Engineer: The target is the replicative DNA helicase from Bacillota.

Target sequence: MQYTDAEAALIGGLISTYFFQPAVSASLKDAYSRVLEHLHQNALTSSDLQQIRKAVNFLMPMCQANRQTQRELMGVNARTTALLNGSR

Starting minibinder: MTKEERLKLLEELLDKHFNKHKDELTEKAKNYDKLSKEEKKELGDKLVQHYQDFVKDFKEYLKKAN

Structure prediction before any mutation:
Amino acid sequence: MQYTDAEAALIGGLISTYFFQPAVSASLKDAYSRVLEHLHQNALTSSDLQQIRKAVNFLMPMCQANRQTQRELMGVNARTTALLNGSR
Amino acid sequence: MTKEERLKLLEELLDKHFNKHKDELTEKAKNYDKLSKEEKKELGDKLVQHYQDFVKDFKEYLKKAN
């Protein structure tokens, strides 16, 4: 099991915030939609995990006043790092 | 539900939330480095609210896709 059900829900939120960046192209939106489908299938690839990491890096600096969200993102980031290291 | 049906629901969910906040996030990305501490906090609060709203809707999506 790659992520818990709770973590999966948080990843959905993370990916959705990343789509609002002005530099996101249509092909990047397709890639992020694919990440969410792979998440549903418990079949995330290393590329998917890297996209999740990018989404965390985008939102983390912006939630300084929200300790609960910071803790959620730190937890997702730690899990993502462990999965990337395990898939080497 | 079929893979195509799940992907369609997911796309609709993303479009719903993207269109709701598009102008705010575009403005934020353009100006983030120039924003004051207070302005960064305000935009961060909006992003966190969007994140939380999407998490709520995505939990429901996961139940339907199950």
């Amino acid at each position: 099991m790659q992520y818990t059900d709770a973590e999966a829900a948080l990843i959905g939120g993370l990916i959705s915030t990343y789509f609002f960046q002005p530099a996101v192209s249509a092909s990047l939106k397709d890639a992020y939609s694919r990440v969410l489908e792979h998440l549903h299938q418990n079949a995330l690839t290393s590329s998917d995990l890297q996209q999740i990491r990018k989404a965390v890096n985008f939102l983390m600096p912006m939630c300084q006043a929200n300790r609960q969200t910071q803790r959620e993102l730190m937890g997702v980031n730690a899990r993502t790092t462990a999965l990337l290291n395990g898939s080497r | 539900m079929t893979k195509e049906e799940r992907l369609k629901l997911l796309e609709e969910l993303l479009d719903k939330h993207f269109n709701k906040h598009k102008d705010e996030l575009t403005e934020k990305a353009k100006n983030y480095d120039k924003l004051s501490k207070e302005e960064k906090k305000e935009l961060g609060d909006k992003l966190v609210q969007h994140y939380q709203d999407f998490v709520k809707d995505f939990k429901e999506y996961l139940k339907k896709a199950n």

All structures and binding outcomes here are predictions, not measurements.

The first step is p.Thr26Ala in binder helix 1, where threonine only grazes target Phe20. What happens?

Analyst: Predicted affinity holds level, so the start remains the running best. Alanine rests against Phe20, and the threonine hydroxyl appears dispensable.

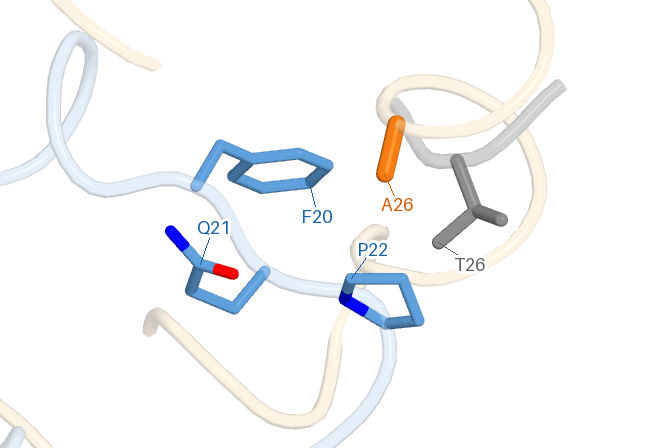
Binder p.Thr26Ala, with the old side chain gray, the new one orange, and target Phe20, Gln21 and Pro22 blue. Dashes in these pictures mark polar contacts in a single prediction; the discussion ignores those that don't recur across predictions.

Engineer: What about p.Ala29Met, in the same helix? Alanine hardly reaches target Pro22.

Analyst: Predicted affinity rises, and the mutation is kept. Methionine reaches target Phe58 and Met62, probably covering a hydrophobic patch too distant for alanine.

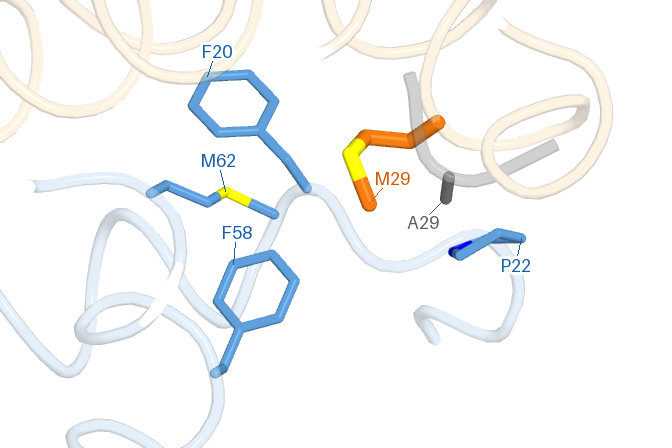
Binder p.Ala29Met with target Phe20, Pro22, Phe58 and Met62.

Engineer: In helix 2, binder Tyr51 contacts target Leu10, Gly13, Leu14, Leu59, Thr69 and Leu73, and hydrogen-bonds to Glu72. How does p.Tyr51Gln fare?

Analyst: Predicted affinity falls sharply, so tyrosine stays. Of those partners, glutamine keeps only Gly13. A smaller, polar side chain likely leaves this largely hydrophobic pocket underfilled.

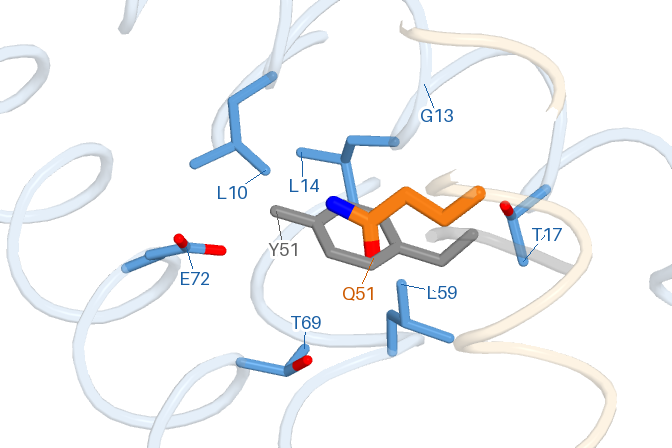
Binder p.Tyr51Gln with target Leu10, Gly13, Leu14, Leu59 and Glu72.

Engineer: Binder Arg6, in helix 1, forms a salt bridge with target Glu37 and leans on His40. What does p.Arg6Leu do?

Analyst: It is computed to be unfavorable and is dropped. Leucine only brushes target Leu36 and His40, and binder Ala65 loses its backbone hydrogen bond to that histidine. The missing charge pair probably contributes.

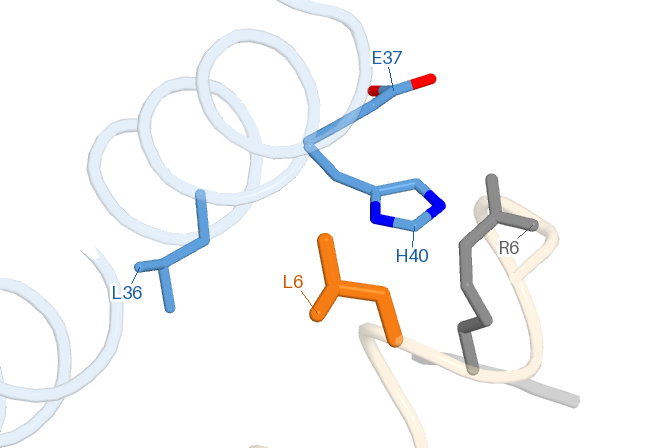
Binder p.Arg6Leu with target Leu36, Glu37 and His40.

Engineer: And p.Tyr51Phe, removing the binder hydroxyl that bonds to target Glu72?

Analyst: Predicted affinity is about the same, and the running best keeps tyrosine. Phenylalanine loses the bond but preserves the pocket's other contacts, suggesting that the ring does most of the work.

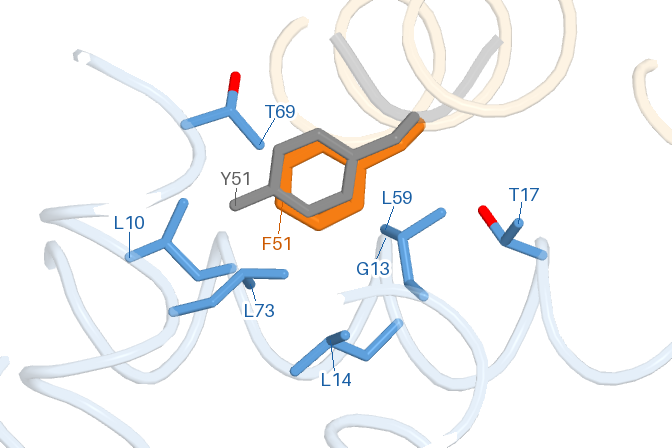
Binder p.Tyr51Phe with target Leu10, Leu14, Leu59 and Leu73.

Engineer: The binder's own Phe58, in helix 2, lies against target Ala9, Gly12 and Leu36. What follows from p.Phe58Lys?

Analyst: A steep fall in predicted affinity, so phenylalanine stays. The variant cannot be placed reliably on the target, leaving its contacts unknown. Burying a charge against that nonpolar surface would plausibly be costly.

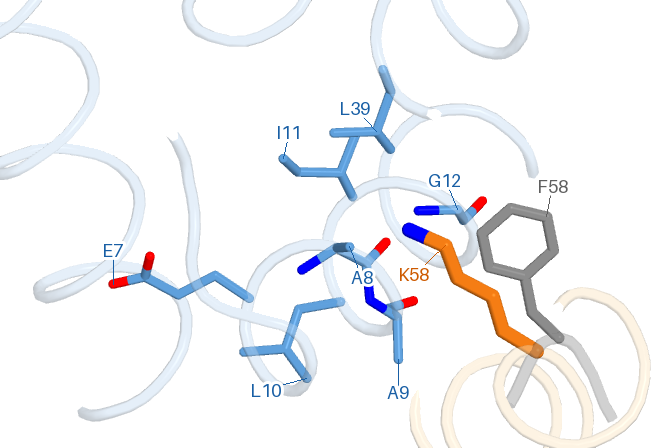
Binder p.Phe58Lys laid onto the earlier design's pose, with target Ala8, Ala9, Gly12 and Leu39.

Engineer: In helix 1, binder Phe18 touches target Phe19 and Phe20. How about p.Phe18Tyr?

Analyst: This step is computed to be favorable, and Tyr18 joins Met29 in the running best. It keeps both aromatic partners and adds target Lys29. The hydroxyl may suit the polar edge of this patch.

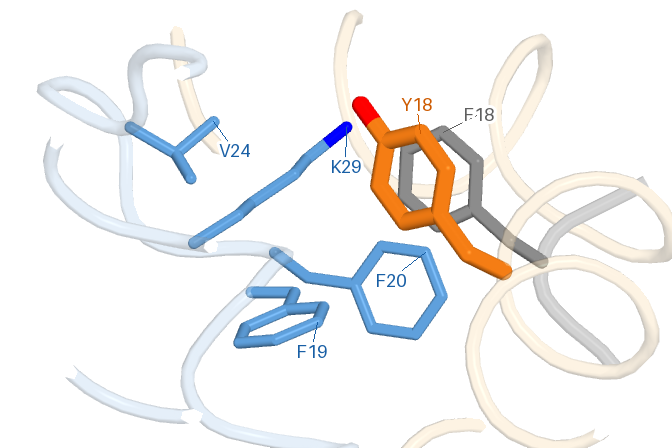
Binder p.Phe18Tyr with target Phe19, Phe20, Val24 and Lys29.

Engineer: Binder Phe58 now covers target Ala8, Ala9, Gly12 and Leu36. What does p.Phe58Gln give?

Analyst: Predicted affinity falls, and the mutation is set aside. Glutamine touches Ala9 and hydrogen-bonds to its backbone but loses the other partners. That bond apparently cannot replace a ring's broad nonpolar face.

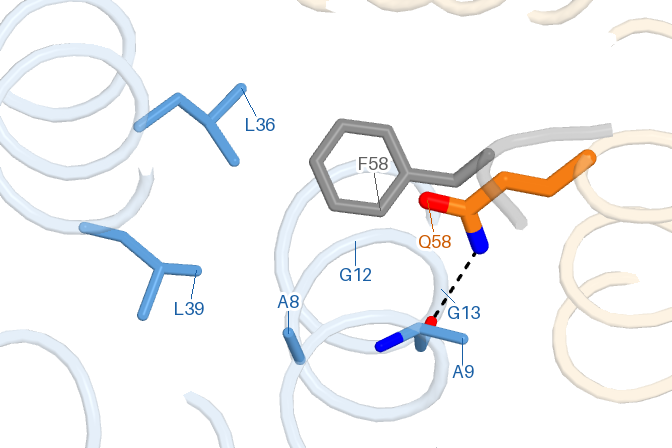
Binder p.Phe58Gln with target Ala8, Ala9, Gly12 and Leu36.

Engineer: A helical turn away, binder Val55 meets target Ala9 and Leu10. What about p.Val55Trp?

Analyst: It is computed to be strongly unfavorable, so valine remains. No trustworthy bound arrangement emerges. Tryptophan may be too bulky where the helices approach, though there are no contacts to confirm this.

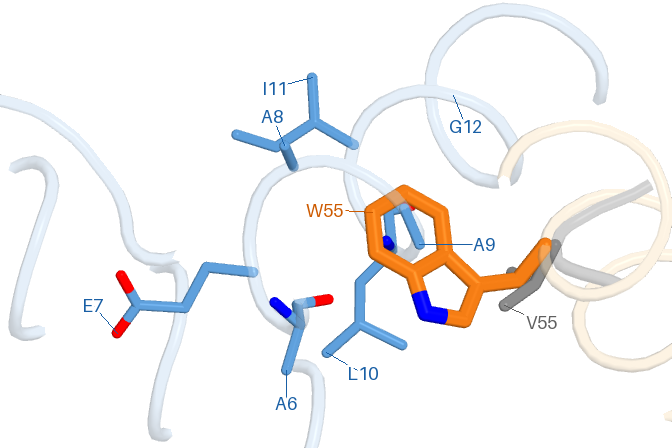
Binder p.Val55Trp laid onto the earlier design's pose, with target Ala6, Ala9 and Leu10.

Engineer: Near the end of helix 2, binder Leu62 contacts target Ala8. How does p.Leu62Tyr compare?

Analyst: Predicted affinity falls a long way, and leucine is retained. Tyrosine still touches Ala8, but binder Leu14, Tyr18 and Phe58 lose contact with target Leu36, Lys29 and Ala8, respectively. The larger ring may shift how the binder sits.

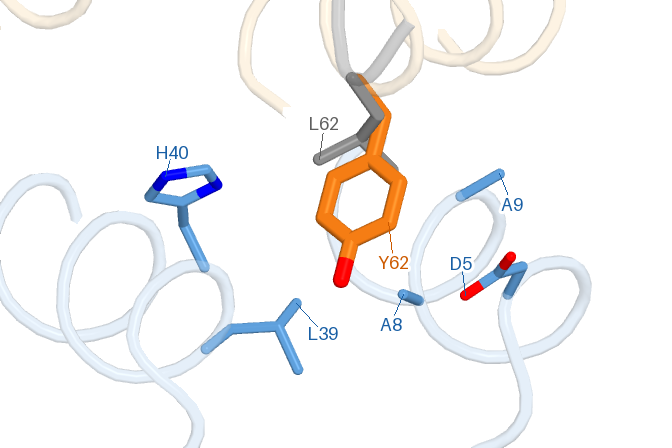
Binder p.Leu62Tyr with target Asp5, Ala8, Leu39 and His40.

Engineer: Binder Arg6 currently pairs with target Glu37 and both touches and hydrogen-bonds to His40. What happens with p.Arg6Lys?

Analyst: Predicted affinity falls, so arginine stays. Lysine loses both bonds and merely skims His40. Positive charge alone seems insufficient: with leucine also unfavorable, arginine's reach and branched guanidinium group probably matter.

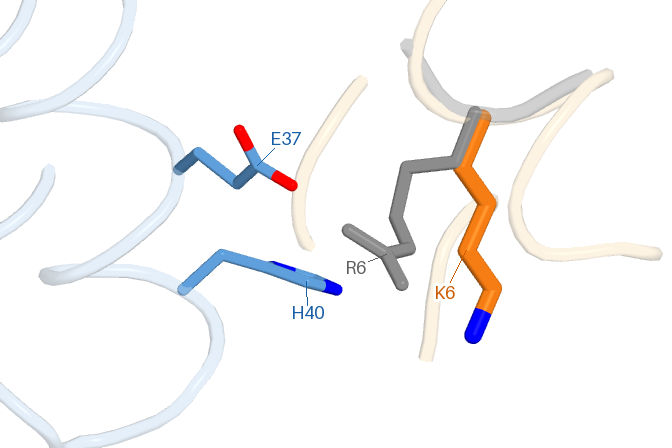
Binder p.Arg6Lys with target Glu37 and His40.

Engineer: With Tyr18 now in the binder, what does p.Tyr51Phe do? Tyr51 still occupies its pocket and bonds to target Glu72.

Analyst: Again predicted affinity hardly moves, and the running best stands. The ring keeps its packing without the hydrogen bond, supporting the idea that filling the pocket matters most.

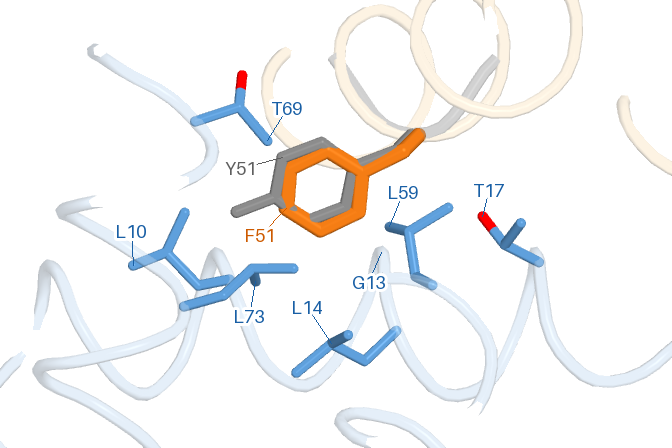
Binder p.Tyr51Phe with target Leu10, Gly13, Leu14, Thr69 and Leu73.

Engineer: In helix 1, binder Leu7 rests against target Glu37. And p.Leu7His?

Analyst: It is computed to be roughly neutral and is not kept. Histidine hydrogen-bonds to Glu37, while binder Glu11 bonds to target Ser33 but approaches the like charge of target Asp30. These effects may cancel.

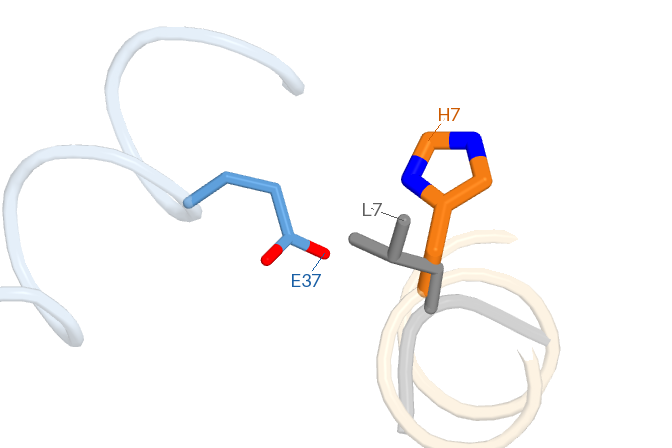
Binder p.Leu7His with target Glu37.

Engineer: Further along that helix, binder His21 contacts target Phe20. What comes of p.His21Asn?

Analyst: Predicted affinity rises, and Asn21 enters the running best. Asparagine also contacts Phe20, so the contacts don't explain the gain.

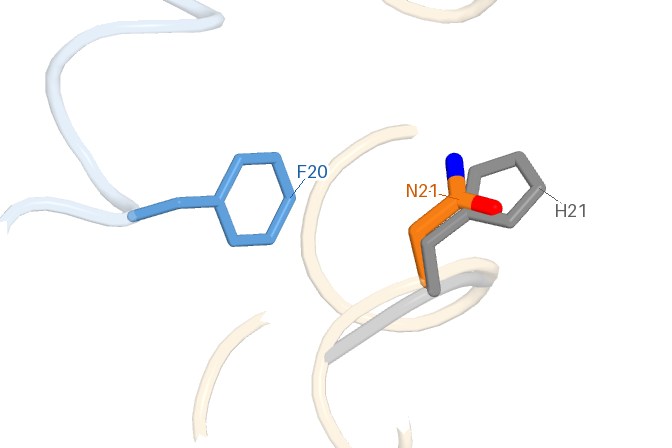
Binder p.His21Asn with target Phe20.

Engineer: What about p.Tyr51Arg, replacing the binder ring that sits among the target's leucines and bonds to its Glu72?

Analyst: That is computed to be highly unfavorable, and tyrosine stays. Arginine touches target Leu10 and Gly13 and hydrogen-bonds to Thr69, but loses Leu14, Leu59, Leu73 and Glu72. As with glutamine, a polar chain seems a poor substitute for the ring.

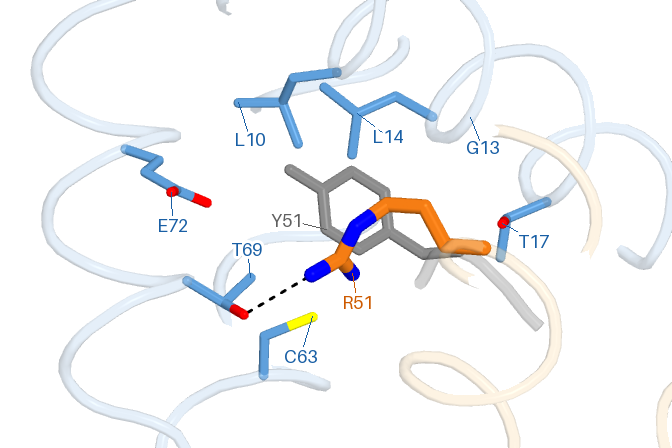
Binder p.Tyr51Arg with target Leu10, Gly13, Thr69 and Glu72.

Engineer: Binder Tyr18 lies against target Phe19, Phe20 and Lys29, now also hydrogen-bonding to that lysine. How does p.Tyr18Met fare?

Analyst: Predicted affinity falls steeply, so the mutation is discarded. Methionine keeps both phenylalanines but loses Lys29. Given tyrosine's advantage over phenylalanine too, this site probably rewards a ring with a polar tip.

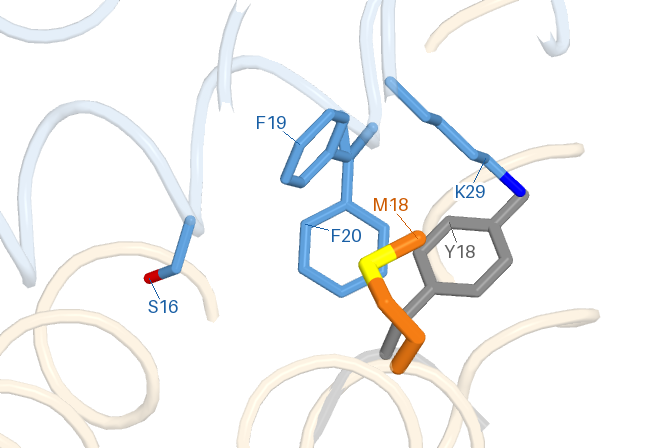
Binder p.Tyr18Met with target Ser16, Phe19, Phe20 and Lys29.

Engineer: Which design ranks highest overall?

Analyst: The one carrying p.Ala29Met, p.Phe18Tyr and p.His21Asn. Its predicted affinity is far above the start's, and its interface is modelled with confidence.

Final sequence: MTKEERLKLLEELLDKHYNKNKDELTEKMKNYDKLSKEEKKELGDKLVQHYQDFVKDFKEYLKKAN

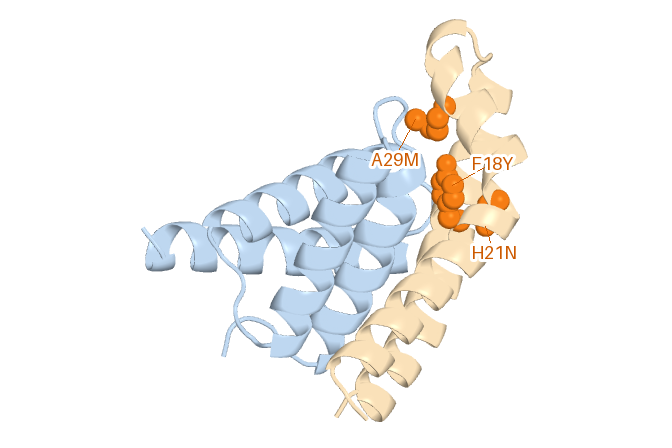
The final complex, with the target pale blue, the binder pale orange, and binder Tyr18, Asn21 and Met29 as orange spheres.

Engineer: What does this target want from a binder?

Analyst: On binder helix 2, the predictions favor an aromatic ring at position 51, either tyrosine or phenylalanine, for the target's leucine-lined pocket. They also favor phenylalanine at 58, over target Ala8, Ala9, Gly12 and Leu36, with modest aliphatic side chains at 55 and 62.

On helix 1, they favor arginine at 6 for target Glu37 and His40, tyrosine at 18 for target Phe19, Phe20 and Lys29, and methionine at 29 for target Phe58 and Met62. Asparagine is preferred to histidine at 21 for unclear reasons, while the mutations at 7 and 26 make little difference.

For predicted affinity, avoid replacing the binder's rings at 51 and 58 with flexible polar or charged chains, putting bulky aromatics at 55 or 62, shortening Arg6, or trading Tyr18 for methionine.